Q: The target is RNA 2',3'-cyclic phosphodiesterase from Caldisphaera: MRSFIAVDINNEEILSKIEVFKEQLENFKVKLKLVETENLHITLRFLGEIDDSYVNIIKDSILGQIKYNSFIIKLEGLGAFPSINKARVVWIGITQGFEHLKQIKNMIDQLLIKSGFKLEKEDFTPHLTIARVKSYPTGELKEFLQNYLNYEIGLQNINSIKLKKSTLTRQGPIYEDIAEVKLI

The starting minibinder is: SMTREEAEPLVKGFRIAVRDLEIDGGREGRRLKESLEDFVKRAKDLEELERELDRLEERVAKVLDMVR

Predicted complex (target, then binder):
């Protein structure tokens, strides 16, 4: 199964502001795939294709070993990967609470190595993807992102970490929650 | 043309974009990641790297069409 470890974005005020951004983005001439509200998340670790037999190991030996207090993150600023000039992934940034996400990420990675998973080589750059750009990026999109570089979206309480399964369908990806650990 | 100072953030941005697609794009997302790392390793100069990144953008668009 294709799987990843993530935290959800589900604060209703945040979701409402994201829906306003989605409506604005849909009015641009650029072709976009908007992330469905139920799919909004911040990825901590992508696991790739794993055998279903590993699910219990991840539940018990990784997620079940995490003990960490709940915390708040601040979502602020729109941006794009690779860049606003070459926008392919439109995202919302994290300006507070990053160190808590990084600590949990490090705990997960250490537990995964102990369980025989490969080390993840890439730097940790937590972000909230809200849209993907399917056509050539436009100046209209660039100006929109520039206007919202420092716009505060809101505060999200992080109180659980989930193992998710990704299944690609004709209507886009579907995520299923496979396992969860509650934070304190 | 692209400078060295511009190349490092751009490659990092592509890695993140491709990783996000790898979650949703399955086999094709994995192929994008493999292609990115192959030509980052093999590119002789920044001009070659820029051309391969431009081609990667086109492949990213094709994978997104598969997802709808």
């Amino acid at each position: 199964m294709r799987s990843f470890i993530a935290v959800d974005i589900n604060n209703e005020e945040i979701l409402s502001k994201i829906e306003v951004f989605k409506e604005q983005l849909e009015n641009f001439k650029v072709k976009l795939k908007l992330v469905e509200t139920e799919n909004l998340h911040i990825t901590l670790r992508f696991l790739g294709e794993i055998d279903d037999s590993y699910v219990n190991i991840i539940k018990d030996s990784i997620l079940g070993q995490i003990k960490y207090n709940s915390f708040i993150i601040k979502l602020e600023g729109l941006g794009a990967f690779p860049s606003i000039n070459k926008a392919r992934v439109v995202w919302i940034g994290i300006t507070q609470g990053f160190e808590h996400l990084k600590q949990i990420k490090n705990m997960i990675d250490q537990l995964l190595i102990k369980s025989g998973f490969k080390l993840e080589k890439e730097d940790f750059t937590p972000h909230l993807t809200i849209a993907r750009v399917k056509s050539y990026p436009t100046g209209e999109l660039k100006e929109f992102l520039q206007n919202y570089l420092n716009y505060e979206i809101g505060l999200q309480n992080i109180n659980s970490i989930k193992l998710k399964k990704s299944t690609l369908t004709r209507q886009g990806p579907i995520y299923e929650d496979i396992a969860e650990v509650k934070l304190i | 043309s692209m400078t060295r100072e511009e190349a490092e953030p751009l490659v990092k941005g592509f890695r993140i974009a491709v990783r996000d697609l790898e979650i949703d794009g399955g086999r094709e997302g994995r192929r994008l990641k493999e292609s990115l790392e192959d030509f980052v390793k093999r590119a002789k100069d920044l001009e070659e790297l820029e051309r391969e990144l431009d081609r990667l953008e086109e492949r990213v668009a094709k994978v997104l069409d598969m997802v709808r």

A: All structures and changes in binding discussed here are computed predictions, not measurements.

Q: The first round tries I23M. Binder I23 rests against target F4, T43 and F46, and its backbone hydrogen-bonds to R2 and S166. What happens?

A: Predicted affinity is essentially unchanged, so isoleucine stays. Methionine keeps those contacts except T43, suggesting that this aromatic patch accepts either hydrophobic side chain.

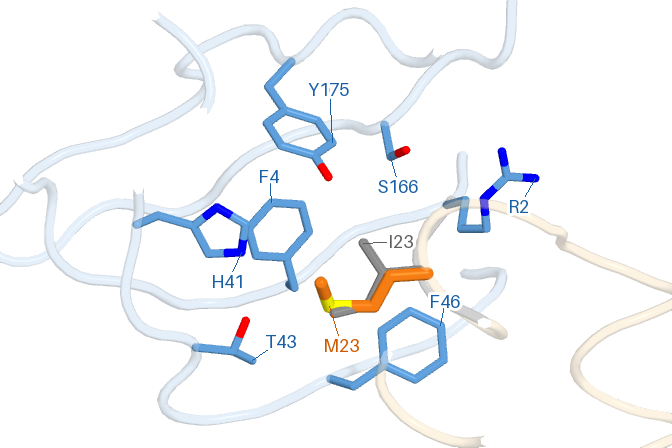
I23M, with the old side chain gray, the new one orange, and target residues including F4, T43 and F46 blue. These views use one predicted model apiece and draw its polar contacts as dashes; the text goes by what most predictions agree on, which may be fewer bonds.

Q: Binder G13 only grazes target F81 and P82. What does G13I do?

A: Predicted affinity falls sharply, and glycine stays. No reliable bound structure emerges, but there may be no room for a branched side chain.

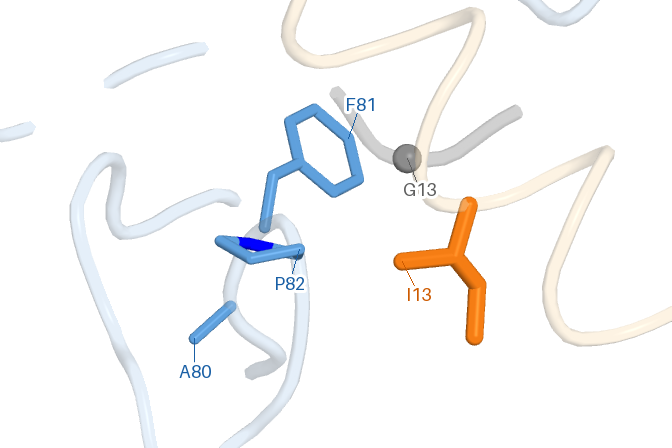
G13I beside target A80, F81 and P82.

Q: And E57D, where the binder's glutamate lies against target K86?

A: It brings a large rise in predicted affinity and is carried forward. Aspartate forms a salt bridge with target R88; the shorter side chain probably places its charge better for that pairing.

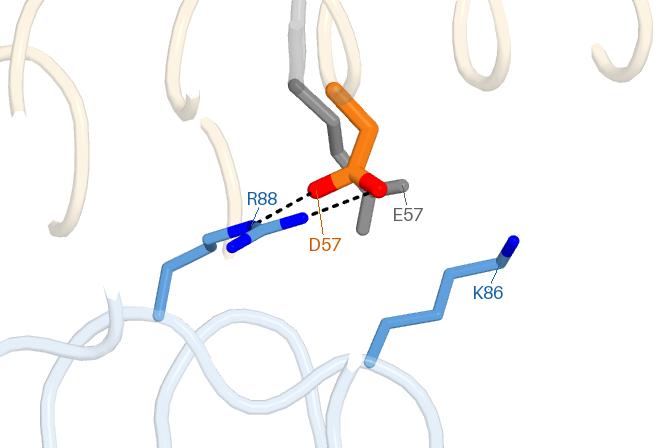
E57D with target K86 and R88.

Q: In that design, binder D65 pairs with target K31. How does D65R fare?

A: Predicted affinity rises, making this the best design so far. Arginine lies along target K134 and hydrogen-bonds to its backbone, which its length and donor groups likely allow. Elsewhere, binder R19 gains a bond to the backbone of target D123, while binder I23 loses its bond to target S166.

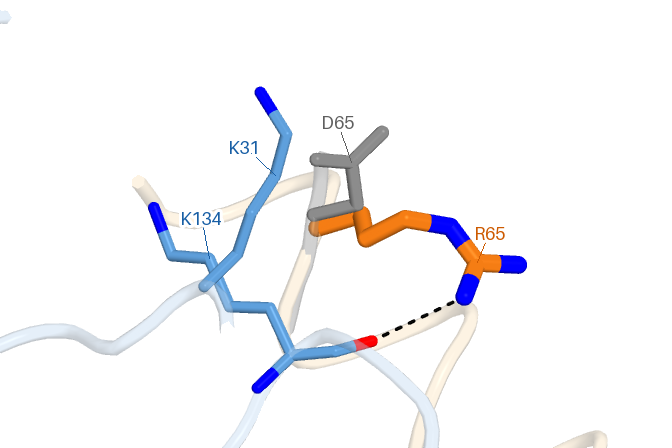
D65R with target K31 and K134.

Q: The binder's terminal R68 bonds through its backbone to target K134. What about R68N?

A: Predicted affinity falls, so arginine remains. Asparagine hydrogen-bonds to target K134 and the backbone of R170, but binder R19 loses its packing against target E122 and its bond to D123. Those losses may outweigh the local gains.

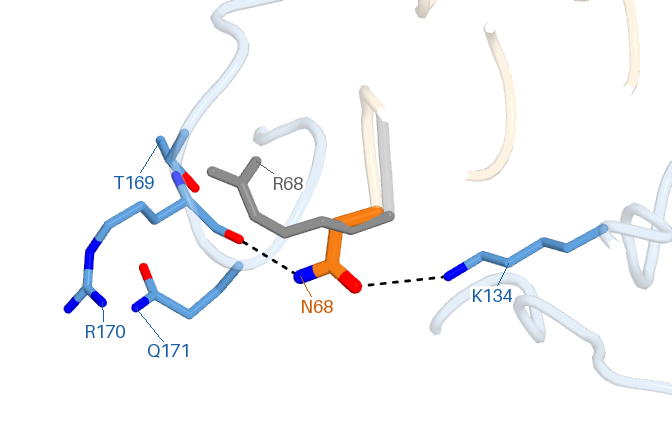
R68N near target K134 and R170.

Q: D57G changes the binder aspartate paired with target R88. What follows?

A: A fall in predicted affinity, and D57 is retained. Glycine offers R88 only a backbone hydrogen bond. Binder E50 and E58 pick up salt bridges with target K86 and R88, respectively, but apparently cannot compensate.

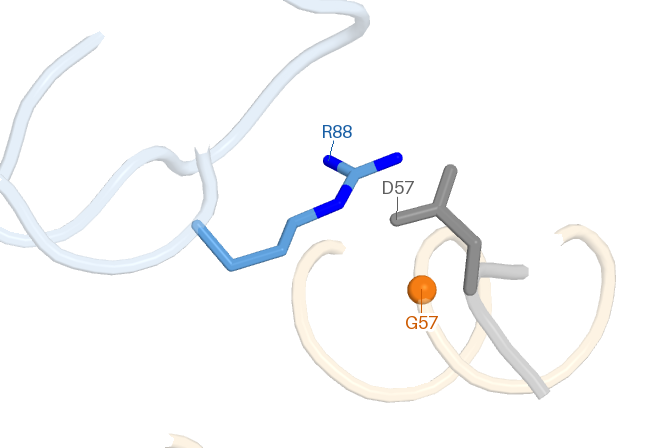
D57G beside target R88.

Q: Binder R19 touches target E122, forms a salt bridge with it, and bonds to the backbone of D123. What does R19Q give?

A: Predicted affinity rises, and the mutation joins E57D and D65R in the best design so far. Glutamine keeps the packing and hydrogen bond without the salt bridge, so the charge seems dispensable. Binder A17 also gains contact with target P82, and binder R30 no longer sits near the like-charged target R2; either shift might help.

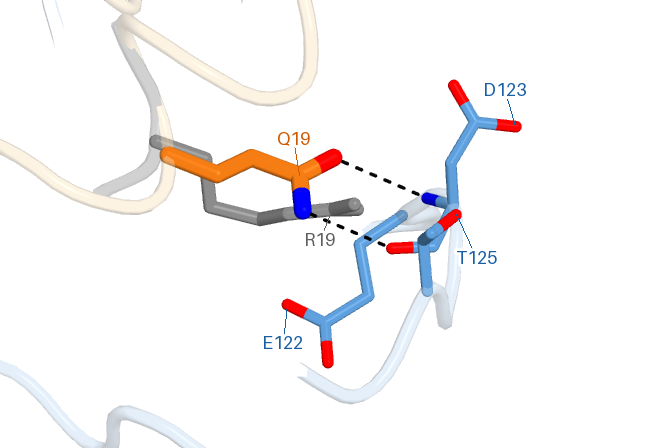
R19Q with target E122, D123 and T125.

Q: Binder L21 makes only glancing contact with target R132. How does L21D do?

A: Predicted affinity drops steeply, so leucine stays. The complex cannot be modelled with confidence. A further acid among binder D20, E22 and D24 might destabilize the helix, though no contacts establish that.

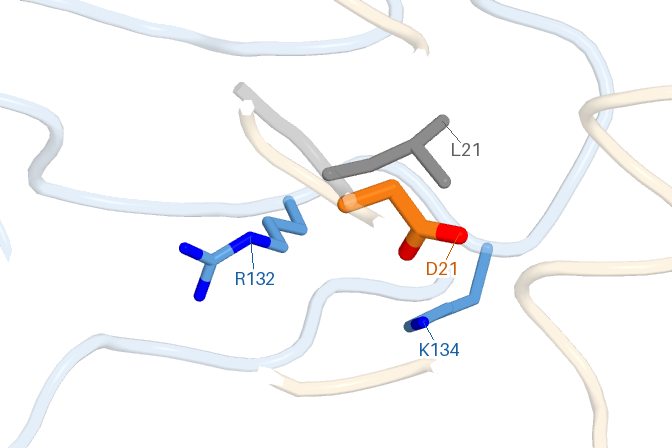
L21D near target R132 and K134.

Q: The next round tries R65Y, at the binder arginine that lies along target K134 and bonds to its backbone. What is the result?

A: A large fall in predicted affinity, leaving R65 in place. Tyrosine leans on target K31 and K134 but lacks the hydrogen bond, and packing alone seems a poor substitute.

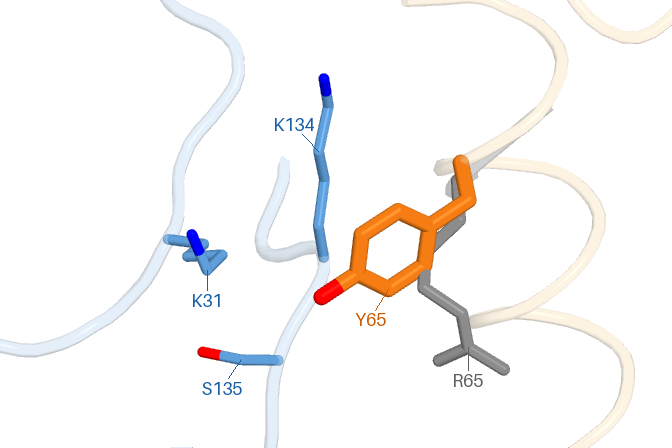
R65Y with target K31, K134 and S135.

Q: And R65W, starting from those same arginine contacts?

A: Predicted affinity falls here too, though less, and arginine is kept. Tryptophan touches both target lysines and preserves the bond to the K134 backbone. That may explain the smaller loss, while arginine's flexibility or charge presumably adds something more.

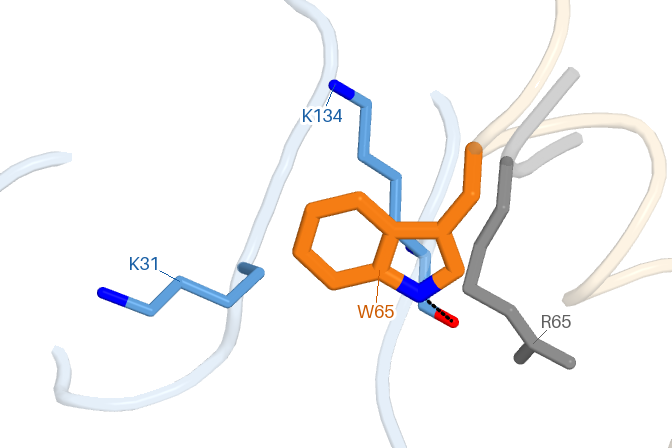
R65W with target K31 and K134.

Q: Binder A61 lightly brushes target R88 and K134. What comes of A61D?

A: Predicted affinity falls a long way, and alanine remains. Aspartate gains a salt bridge with R88, but target K134 loses its packing with binder L64 and its bond from R65. Binder L10 also loses contact with target K86. The new pair appears to come at the expense of the surrounding fit.

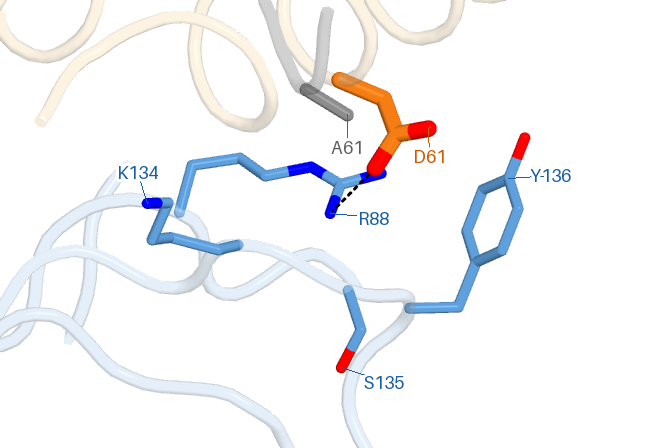
A61D among target R88, K134, S135 and Y136.

Q: What about L21W, at the binder leucine that just reaches target R132?

A: The fall in predicted affinity is large, so the mutation is dropped. Tryptophan scarcely touches R132 either, and binder A17 loses contact with target P82. These changes hardly explain so large an effect, though both replacements suggest that a moderately sized hydrophobic residue fits best.

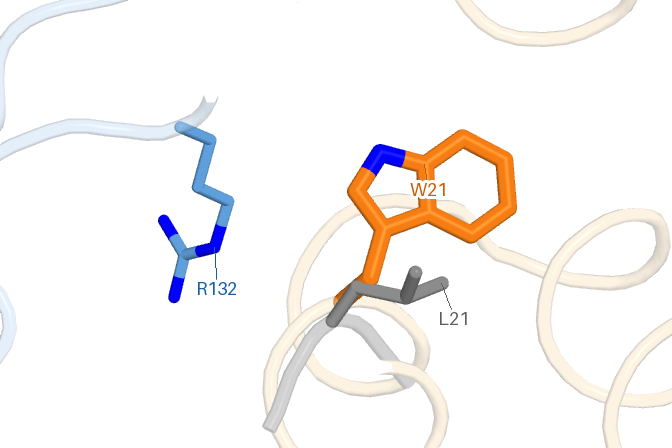
L21W beside target R132.

Q: In the best design so far, binder R68 rests against target R170 and G172, with its backbone bonded to K33. How does R68D compare?

A: Predicted affinity goes down, and R68 stays. Aspartate forms a salt bridge with target K134, but the backbones of binder E22 and I23 lose their bonds to target R2. As with asparagine, a local gain may disturb distant contacts.

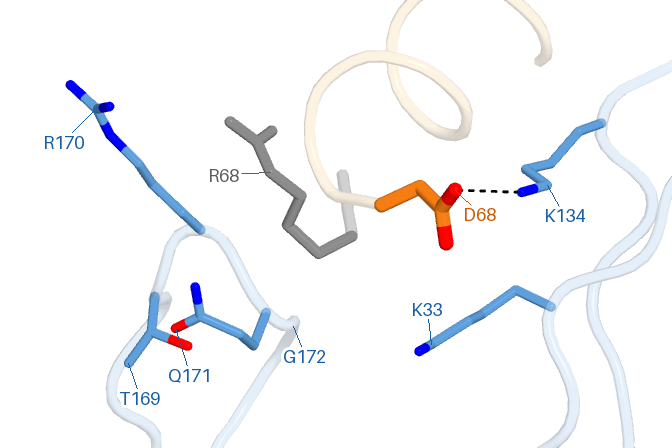
R68D near target K33, K134, R170 and G172.

Q: G13V changes the binder glycine that skims target F81 and P82. What happens?

A: Predicted affinity falls heavily, and glycine is kept. As with isoleucine, there is no trustworthy bound structure. Even this smaller branched side chain may prevent the helix from approaching closely.

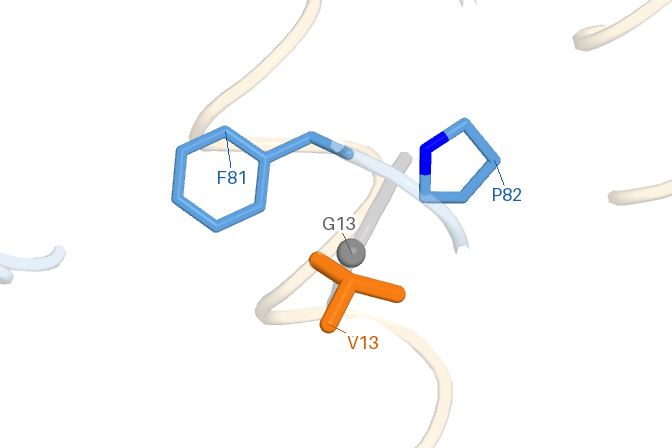
G13V beside target F81 and P82.

Q: Binder I23 now nestles against target F4, T43, F46 and Y175, with its backbone bonded to R2. What does I23R do?

A: It causes a steep fall in predicted affinity and is not kept. Arginine still touches both phenylalanines and hydrogen-bonds to target H41, T43 and Y175, but brings its charge near target R132. Binder D20 also loses packing against target V89 and T129. Repulsion and the cost of burying a charge probably outweigh the new bonds.

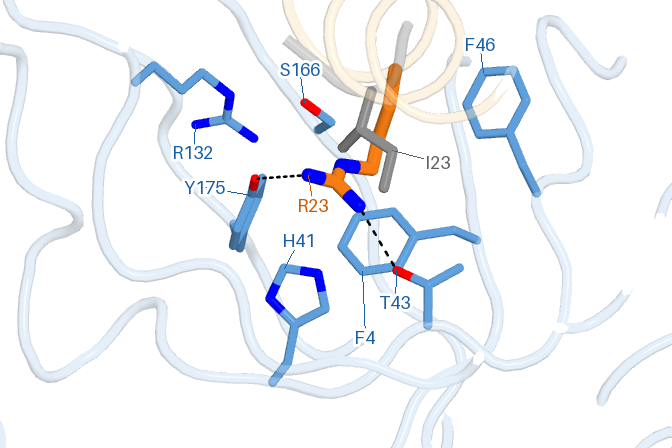
I23R among target F4, H41, T43, F46, R132 and Y175.

Q: Which design ranks highest overall?

A: E57D/D65R/R19Q, whose predicted affinity is far above that of the start: SMTREEAEPLVKGFRIAVQDLEIDGGREGRRLKESLEDFVKRAKDLEELERELDRLDERVAKVLRMVR

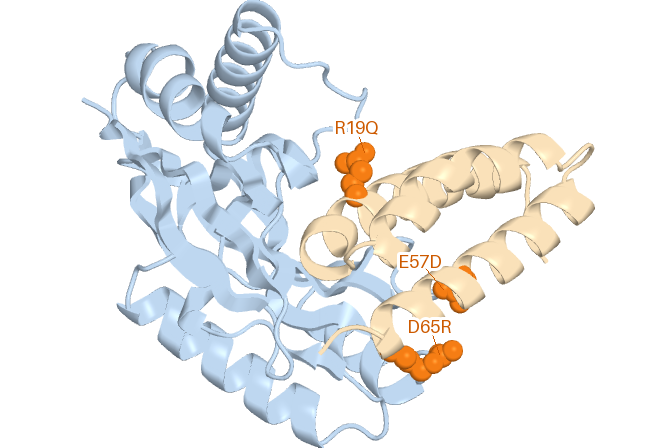
The final complex, with the target pale blue, the binder pale orange and the side chains of E57D/D65R/R19Q as orange spheres.

Q: What does this target want from a binder?

A: The predictions favor hydrophobic side chains against its aromatic strand residues: binder I16 and A17 on target F81, and isoleucine or methionine at binder position 23 on target F4 and F46. Nearby, binder D20 and D24 pair with target R132 in the final model, although no round varies them.

Elsewhere on the binder, they favor aspartate at 57 to meet target R88, and glutamine at 19 and arginine at 65 to hydrogen-bond to the target backbone at D123 and K134. Binder G13, L21, A61 and R68 rank above every replacement tried.

They disfavor branched side chains at binder position 13, an acid or a bulky ring at 21, positive charge at 23 and aromatics at 65. An added salt bridge, as at 61 or 68, can accompany lower predicted affinity when existing contacts are lost, so each mutation is best judged across the whole interface.